Antibody variants against human C2 domain-containing protein 3 (C2CD3)

The C2CD3 target sequence: SSGLLDVGLRYRRSPRTAEGVLAARTVSISVQIIRACGLQAAAKALAEREPALQFSATVGVNASVTTHLSFLPQGEQRRTHPVACSFCPEFSHHVEFTCNLVTQHCSGEACFLAELLEFAEVIFAVYHENTKSASDIISIESCKEYLLGVVKVPTKELLIKRSGITGWY

The starting antibody Fv, numbered sequentially along each chain: VH: QVQLVQPGAEVKKPGTSVKLSCKASGYTFTDYYMHWVRQAPGQGLEWIGEINPSGGWTNYNQKFQGRATLTVDKSTSTAYMELSSLRSEDTAVYYCARVPYGQYTFGAFDIWGQGTLLTVSS VL: DIVMTQSPDSLAMSLGERVTLNCKASQSVSSYVSWYQQKPGQSPKLLIYYASNRATGVPDRFSGSGSATDFTLTISSVQAEDVADYHCQQRSNWPYTFGQGTKLEIK

Computed backbone of the complex, before any changes:
């Protein structure tokens, strides 16, 4: 609620052969993370929450965005490169998740992907990343991320809209 | 300030069900996954399952499939775990724990409830 | 299921000594490992996430390292308040699994 993220989602089946006979047993969920804006409040909140960081909320954040489909393990998430020193970063980032039409939960039960998408979400987490990681030889710290906000986009509209979902969230 | 509050103890007979609660406060309930983990006396930790409070999406450890049901009440920021067909082996401390989204922090249980001791005995 | 095996099962240390706790995964988990401290009678507390990052408020004497299958938690100078069980956990894939724990005591 302290900023907006401009994203796009598309659901498409795997490319068809020239014969039109499909082993389209997979689909692609394409996610575009275009840009963010309005990160000033989130940066101020971060500076207040983490005073030891000595972060200046007036110059911008080193923003990155992770993308997670709620029905996939967290190890499958993807991340943009950080965009330094901005409150309105432009990511222009594209990720693609290849999913089987029939898939399994952790329980081992099979289900159709459409059943998952009815209730699933694409979850975007926006972080400030510390770019001064382990370059300090003595420090064991490598990369630290600090949450600025979370955006959730339901996937159910992908079952209906042939052109996908786009917009600010 | 951020906390997960659970009742201290429950006593149940074999064959019955229990519904354990976990009240969240100090953060936006729907911005974190909620997980349930148990620990039998003198034993290690065992993951039961997870729920995404926003959409109600759940995943369960196969060991508990069919017996465990995770739910949430978003209006009260409370997560619930129901365990049916109780056995004496279910005697354990049951924890709720939240998990952030994100590449570096995800999968880490950053805040835990204090646990509810469930005792299943005749 | 990915099995996480901790070693040793227990150990007793003198104050100020360096402690290394090990955790081995049955298959690669990349760096998706966290470590928890559980003091007697208490719930677990996050120490390390993503193999090597200290959680907020965790003293500098705690450090983590490793990737793929072999992970370590190191306490550089053990303090009396470090008496606890220590658990590693993988979160690379479902079900998320924990090691059996290592009990640390002070002599």
């Amino acid at each position: 609620s302290s900023g907006l993220l401009d994203v796009g989602l598309r659901y498409r089946r795997s490319p068809r052969t020239a014969e039109g006979v499909l082993a389209a047993r997979t689909v692609s969920i394409s996610v575009q993370i275009i840009r963010a804006c309005g990160l000033q409040a989130a940066a101020k909140a971060l500076a207040e929450r983490e005073p030891a960081l000595q972060f200046s909320a007036t110059v911008g954040v080193n923003a990155s965005v992770t993308t997670h489909l709620s029905f996939l393990p967290q190890g499958e998430q993807r991340r943009t490169h950080p965009v330094a020193c901005s409150f309105c970063p432009e990511f222009s980032h594209h990720v693609e998740f290849t999913c089987n039409l029939v898939t399994q939960h952790c329980s081992g039960e099979a289900c159709f992907l459409a059943e998952l998408l009815e209730f699933a979400e694409v979850i975007f987490a926006v972080y400030h990343e510390n770019t001064k990681s382990a370059s300090d030889i003595i420090s064991i710290e490598s990369c630290k991320e600090y949450l600025l906000g979370v955006v959730k986009v339901p996937t159910k509209e992908l079952l209906i809209k042939r052109s996908g979902i786009t917009g600010w969230y | 300030q951020v906390q997960l509050v659970q009742p201290g103890a429950e006593v149940k007979k074999p064959g019955t069900s229990v519904k354990l609660s976990c009240k969240a406060s100090g953060y936006t309930f729907t911005d974190y996954y909620m997980h349930w983990v148990r620990q039998a006396p003198g034993q290690g930790l065992e993951w039961i399952g997870e729920i995404n409070p926003s959409g109600g999406w759940t995943n369960y450890n196969q060991k508990f499939q069919g017996r465990a049901t995770l739910t949430v009440d978003k209006s009260t920021s409370t997560a619930y775990m129901e365990l049916s067909s109780l056995r004496s082996e279910d005697t354990a401390v049951y924890y709720c724990a939240r998990v952030p989204y994100g590449q570096y922090t995800f999968g880490a249980f950053d805040i835990w409830g204090q646990g509810t001791l469930l005792t299943v005995s005749s | 299921d990915i099995v996480m095996t901790q070693s040793p099962d227990s150990l007793a240390m003198s104050l100020g000594e360096r402690v290394t706790l090990n955790c081995k995964a049955s298959q690669s988990v990349s760096s998706y490992v966290s470590w928890y401290q559980q003091k007697p009678g208490q719930s677990p507390k996050l120490l390390i996430y993503y193999a090597s990052n200290r959680a907020t408020g965790v003293p500098d004497r705690f450090s983590g390292s490793g990737s793929a299958t072999d992970f370590t938690l190191t306490i550089s100078s053990v303090q009396a308040e470090d008496v606890a069980d220590y658990h590693c956990q993988q979160r690379s894939n479902w079900p998320y699994t924990f090691g059996q724990g290592t009990k640390l005591e002070i002599k």

Every structure and every effect on binding here was a computer prediction, not a measurement.

The first variant carried heavy-chain p.Tyr104Ser, in CDR-H3. The tyrosine had no assignable partners, because the starting design could not be placed reliably on the target. The replacement was predicted to be neutral: placement stayed uncertain, and the starting design remained the incumbent.

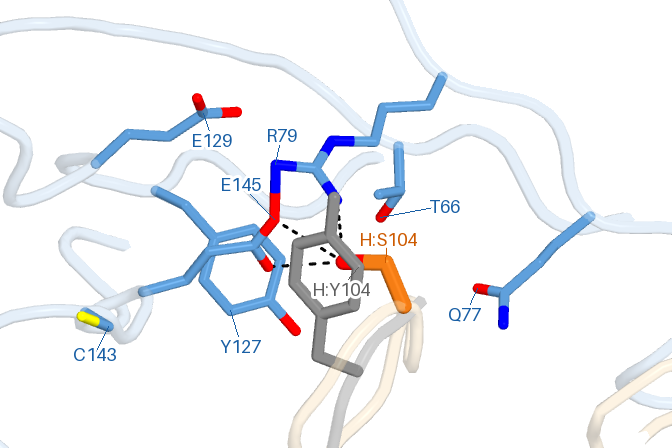
Heavy-chain p.Tyr104Ser, old side chain in gray and new in orange, with target residues including Arg79, Tyr127 and Glu145 in blue. These views use one predicted model apiece and draw its polar contacts as dashes; only those that persist from model to model count as bonds in the text.

The second variant combined heavy-chain p.Tyr33Ser, p.Trp57Gln and p.Gln103His with light-chain p.Arg91Ser and p.Trp94Val, again at positions without known partners. Predicted binding was just as poor. Shedding these aromatic rings and a positive charge produced no credible complex.

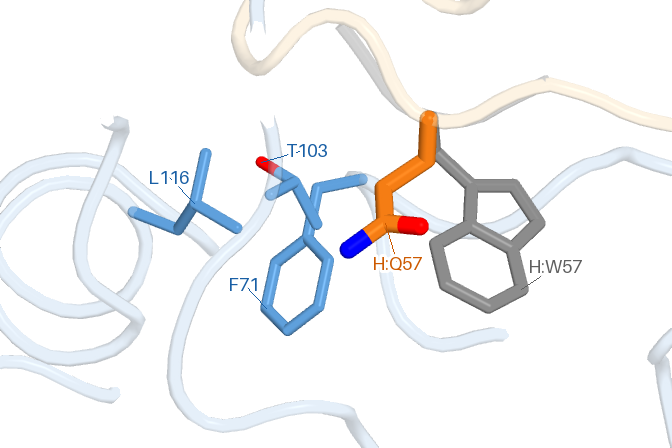
Heavy-chain p.Trp57Gln, with the old binder laid onto the new pose, and target Phe71, Thr103 and Leu116.

Next came heavy-chain p.Thr58Ser and p.Tyr101Val with light-chain p.Tyr32His and p.Trp94Ile, all trimming loop residues of the same unplaced antibody. The set was predicted neither to boost nor to diminish binding, and it left no trustworthy contacts to interpret.

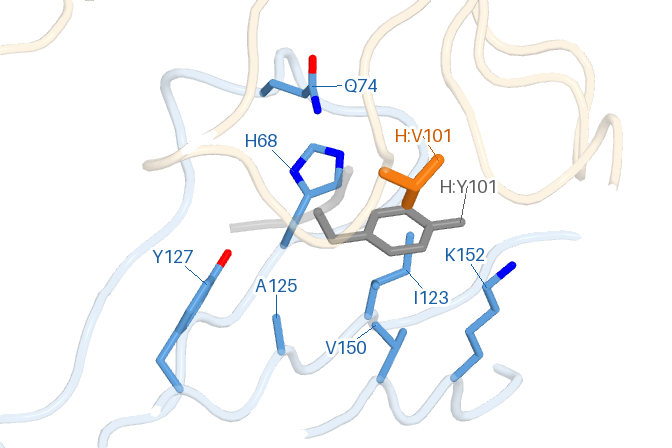
Heavy-chain p.Tyr101Val, with target His68, Ile123, Ala125 and Val150.

The fourth variant, still with no prior contacts to go on, introduced heavy-chain p.Trp57Tyr and p.Gln103Phe with light-chain p.Tyr50Gly, p.Arg91Tyr and p.Ser92Asn. It was predicted to be advantageous and became the incumbent.

An interface now appeared. Heavy-chain Phe103 lay against target Thr66, Gln77, Arg78 and Arg79, with backbone hydrogen bonds to Gln74 and Tyr127, while heavy-chain Tyr57 in CDR-H2 met target Phe71. In CDR-L3, light-chain Tyr91 rested on target Gln74, and light-chain Asn92 bonded backbone to backbone with target Gly75. Light-chain Gly50 had no lasting partner. A ring at heavy-chain 103 plausibly suited the long stems of the target's glutamine and arginines, but no replacement could be credited alone.

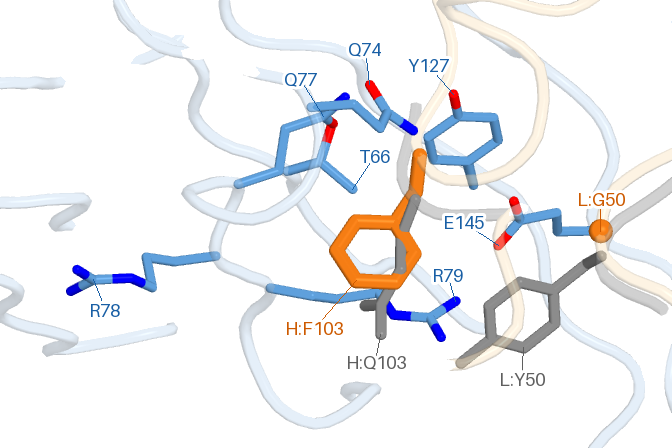
Heavy-chain p.Gln103Phe and light-chain p.Tyr50Gly, with target Thr66, Gln77, Arg78 and Arg79.

The fifth variant enlarged that ring through heavy-chain p.Phe103Trp. It added heavy-chain p.Gln65Lys, at a framework residue touching target Ser107, and light-chain p.Gly50Lys in CDR-L2. Together they were predicted to boost binding greatly, and all were kept.

Heavy-chain Trp103 still covered target Gln77 through Arg79, with backbone bonds now to Gln74 and Glu145. In CDR-H1, heavy-chain Thr30 and Asp31 gained contacts with target Lys152 and Val150 respectively, although some others, including the bond to Gly75, were lost. Neither new lysine engaged the target much.

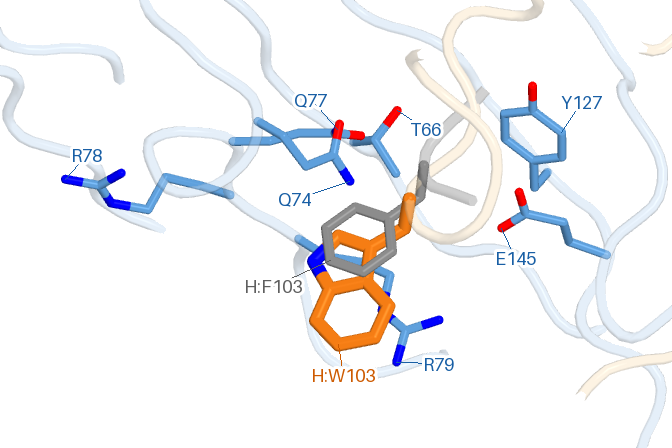
Heavy-chain p.Phe103Trp, with target Gln74, Gln77, Arg78, Arg79 and Glu145.

The sixth variant made only heavy-chain p.Trp103Phe, at the residue covering target Gln77 through Arg79. This was predicted to be severely damaging. The antibody no longer docked convincingly, so tryptophan mattered here, perhaps through its broader surface. Phenylalanine had sufficed for docking before the lysines arrived, suggesting that the preference depended on the surrounding sequence.

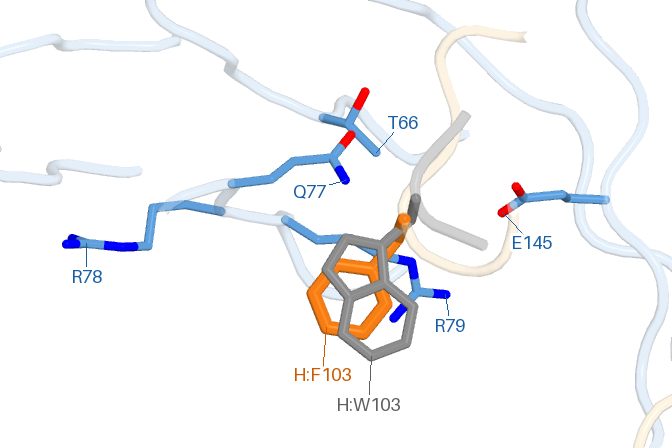
Heavy-chain p.Trp103Phe, with target Thr66, Gln77, Arg78, Arg79 and Glu145.

The seventh variant joined heavy-chain p.Trp103Val, at that same patch, to heavy-chain p.Asn52Tyr and p.Tyr101Phe and light-chain p.Tyr32Met. Heavy-chain Asn52 had hydrogen-bonded to target Glu121, heavy-chain Tyr101 had contacted Thr66, Ile123 and Val150, and light-chain Tyr32 had leaned on Gln74. The combination was predicted to diminish binding sharply. No dependable complex remained; losing the large ring may have contributed, though the other replacements could have too.

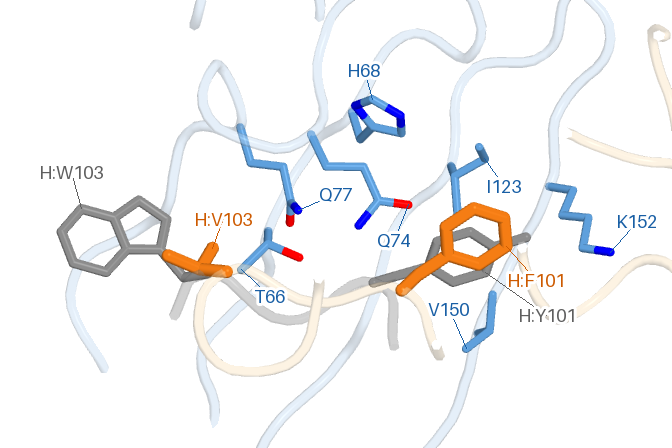
Heavy-chain p.Tyr101Phe and p.Trp103Val, with target Thr66, Gln77, Ile123 and Val150.

The eighth variant carried heavy-chain p.Tyr33Ile, p.Tyr57Leu and p.Trp103Ser with light-chain p.Asn53Trp and p.Asn92Ile. Beyond the tryptophan's patch, heavy-chain Tyr57 had rested on target Ser70, Phe71 and His105, while the other three only grazed the target. These replacements were predicted to be highly damaging.

The antibody shifted. Heavy-chain Ser103 hydrogen-bonded to target Arg79 and Glu145, and light-chain Trp53 spread over target Ser142 through Glu145, but heavy-chain contacts with target Glu121, Val150 and Lys152 were lost. The new contacts apparently could not make up for the old arrangement.

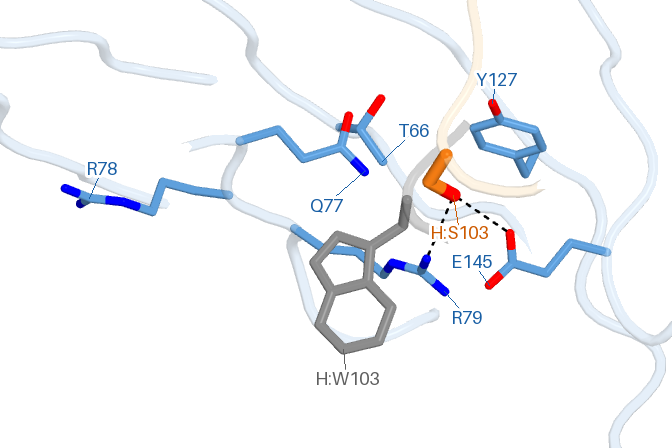
Heavy-chain p.Trp103Ser, with target Gln77, Arg79, Tyr127 and Glu145.

The ninth variant reworked CDR-H3 through heavy-chain p.Trp103Tyr, p.Thr105Leu and p.Phe106Trp. The outgoing tryptophan had covered target Gln77 through Arg79, the threonine had brushed Glu145, and the phenylalanine had met His68 and Gln74. Heavy-chain p.Glu50Gln and light-chain p.Lys50Gly removed charges lacking steady target partners. Predicted to be advantageous, this variant took over as the incumbent.

Heavy-chain Tyr103 lay across target Thr66 and Gln77 through Arg79, heavy-chain Leu105 pressed against Glu145, and heavy-chain Trp106 reached His68, Pro73, Gln74 and Gln77. Target Lys152 traded its bonds to heavy-chain Thr30 and Asp31 for bonds to heavy-chain Asn52 and Ser54. Fuller packing by CDR-H3 was a plausible explanation, although the five effects were not separated.

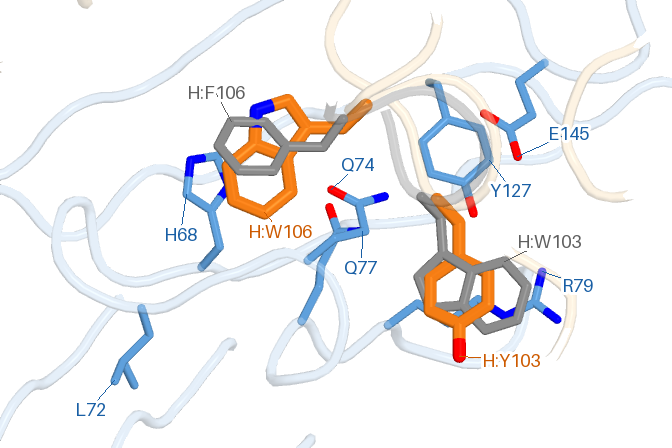
Heavy-chain p.Trp103Tyr and p.Phe106Trp, with target His68, Gln74, Gln77, Arg79 and Glu145.

In the tenth variant, heavy-chain p.Tyr104Arg replaced a residue that hydrogen-bonded to target Arg79 and, through backbone, to Glu145. It was predicted to be tolerated, and the incumbent stayed. The arginine kept the backbone bond, formed a salt bridge with target Glu145 and bonded to the backbone of Ile140. Repulsion from nearby target Arg79 may have cancelled those gains.

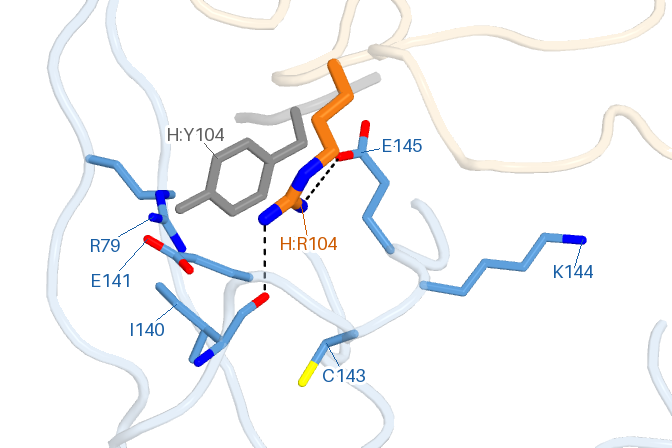
Heavy-chain p.Tyr104Arg, with target Arg79, Ile140 and Glu145.

The eleventh variant paired heavy-chain p.Tyr103Phe, on the patch around target Gln77, with light-chain p.Asn92Tyr, at a residue again backbone-bonded to target Gly75. Predicted binding hardly moved, so neither was retained. The phenylalanine kept most contacts, and the new tyrosine packed against Gly75 in place of the bond. The hydroxyl at heavy-chain 103 therefore seemed dispensable in this setting.

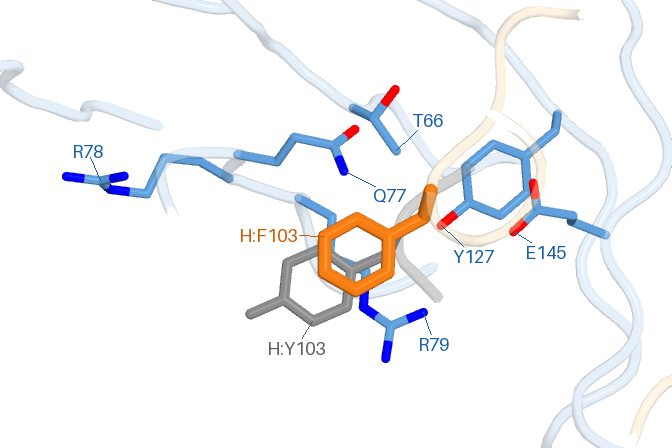
Heavy-chain p.Tyr103Phe, with target Thr66, Gln77, Arg79 and Glu145.

The twelfth variant made heavy-chain p.Thr30Tyr, where the threonine had only skimmed target Lys152. This was predicted to be tolerated without displacing the incumbent. A backbone hydrogen bond to Lys152 appeared, as did a salt bridge from light-chain Arg54 to target Glu141, while heavy-chain Tyr103 lost target Arg78. The new ring found no packing partner, perhaps explaining the lack of benefit.

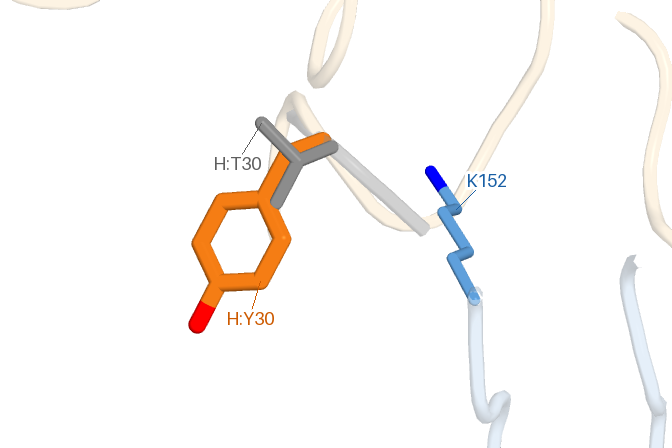
Heavy-chain p.Thr30Tyr, with target Lys152.

The thirteenth variant combined heavy-chain p.Trp106Phe, at the ring spanning target His68, Pro73, Gln74 and Gln77, with light-chain p.Tyr96Arg, at a residue lacking a consistent target contact. The predicted effect was neutral, and the incumbent held. The antibody shifted, with the phenylalanine against His68 and backbone-bonded to Gln74, which the arginine just reached. New contacts from heavy-chain Tyr33 to target Glu121 and Ile123 may have offset the lost packing.

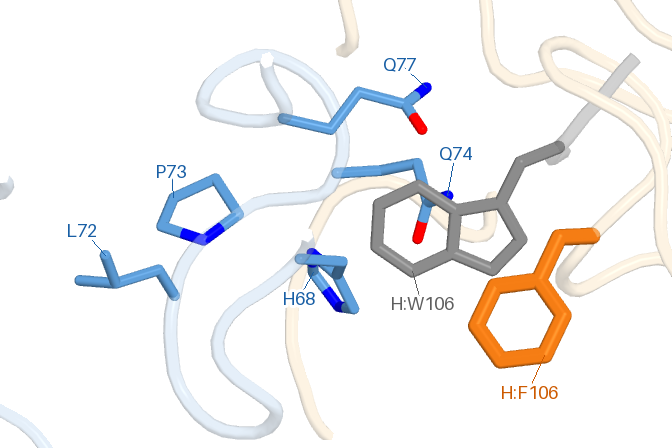
Heavy-chain p.Trp106Phe, with target His68, Pro73, Gln74 and Gln77.

The fourteenth variant paired the same heavy-chain p.Trp106Phe with light-chain p.Asn53Tyr, at a CDR-L2 residue with no stable target partner. The pair was predicted to be tolerated and was not carried forward. The phenylalanine retained target His68 and Gln74, and the tyrosine met target Ala134 and Lys144. A smaller ring at heavy-chain 106 thus appeared adequate, though it was never tested alone.

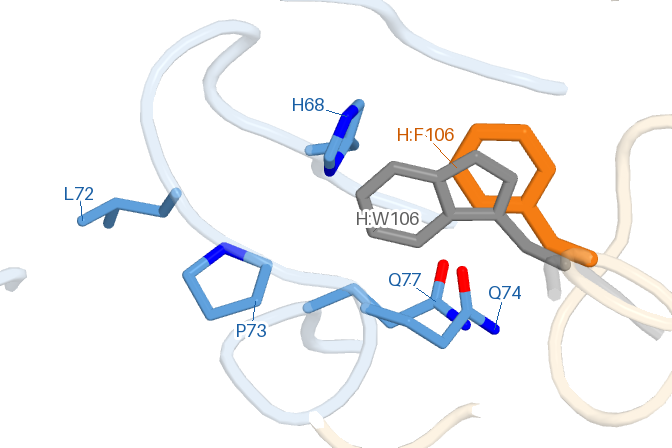
Heavy-chain p.Trp106Phe, with target His68, Leu72, Pro73, Gln74 and Gln77.

The best design overall was the ninth variant, predicted to bind far better than the start, with moderate confidence in its interface. It carried heavy-chain p.Glu50Gln, p.Trp57Tyr, p.Gln65Lys, p.Gln103Tyr, p.Thr105Leu and p.Phe106Trp, plus light-chain p.Arg91Tyr and p.Ser92Asn.

Its sequence was: VH: QVQLVQPGAEVKKPGTSVKLSCKASGYTFTDYYMHWVRQAPGQGLEWIGQINPSGGYTNYNQKFKGRATLTVDKSTSTAYMELSSLRSEDTAVYYCARVPYGYYLWGAFDIWGQGTLLTVSS VL: DIVMTQSPDSLAMSLGERVTLNCKASQSVSSYVSWYQQKPGQSPKLLIYGASNRATGVPDRFSGSGSATDFTLTISSVQAEDVADYHCQQYNNWPYTFGQGTKLEIK

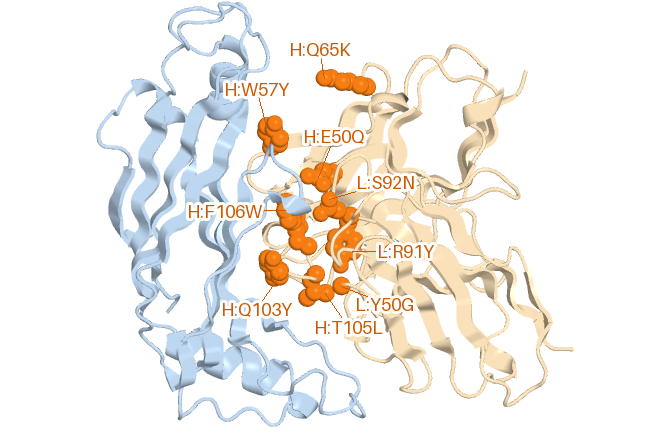
The final complex, target in pale blue and binder in pale orange, with side chains that differ from the start as orange spheres.

What, then, did this target want? The predictions favored an aromatic CDR-H3, above all a ring at heavy-chain 103 against target Gln77 through Arg79, with the best ring depending on context. Around it, they favored heavy-chain Tyr101 on the target's hydrophobic Ile123, Ala125 and Val150, and tryptophan or phenylalanine at heavy-chain 106 against His68. Heavy-chain 104 accepted a hydrogen-bonding tyrosine or arginine, while heavy-chain Leu105 packed against target Glu145.

On the flanks, the favored design set aromatic heavy-chain Tyr57 and light-chain Trp94 against target Phe71, light-chain Tyr32 against Gln74, and small polar heavy-chain Asn52 and Ser54 beside Lys152. The predictions disfavored combinations that put valine or serine at heavy-chain 103, and gave no clear reward for extra rings at heavy-chain 30 or light-chain 53 and 92.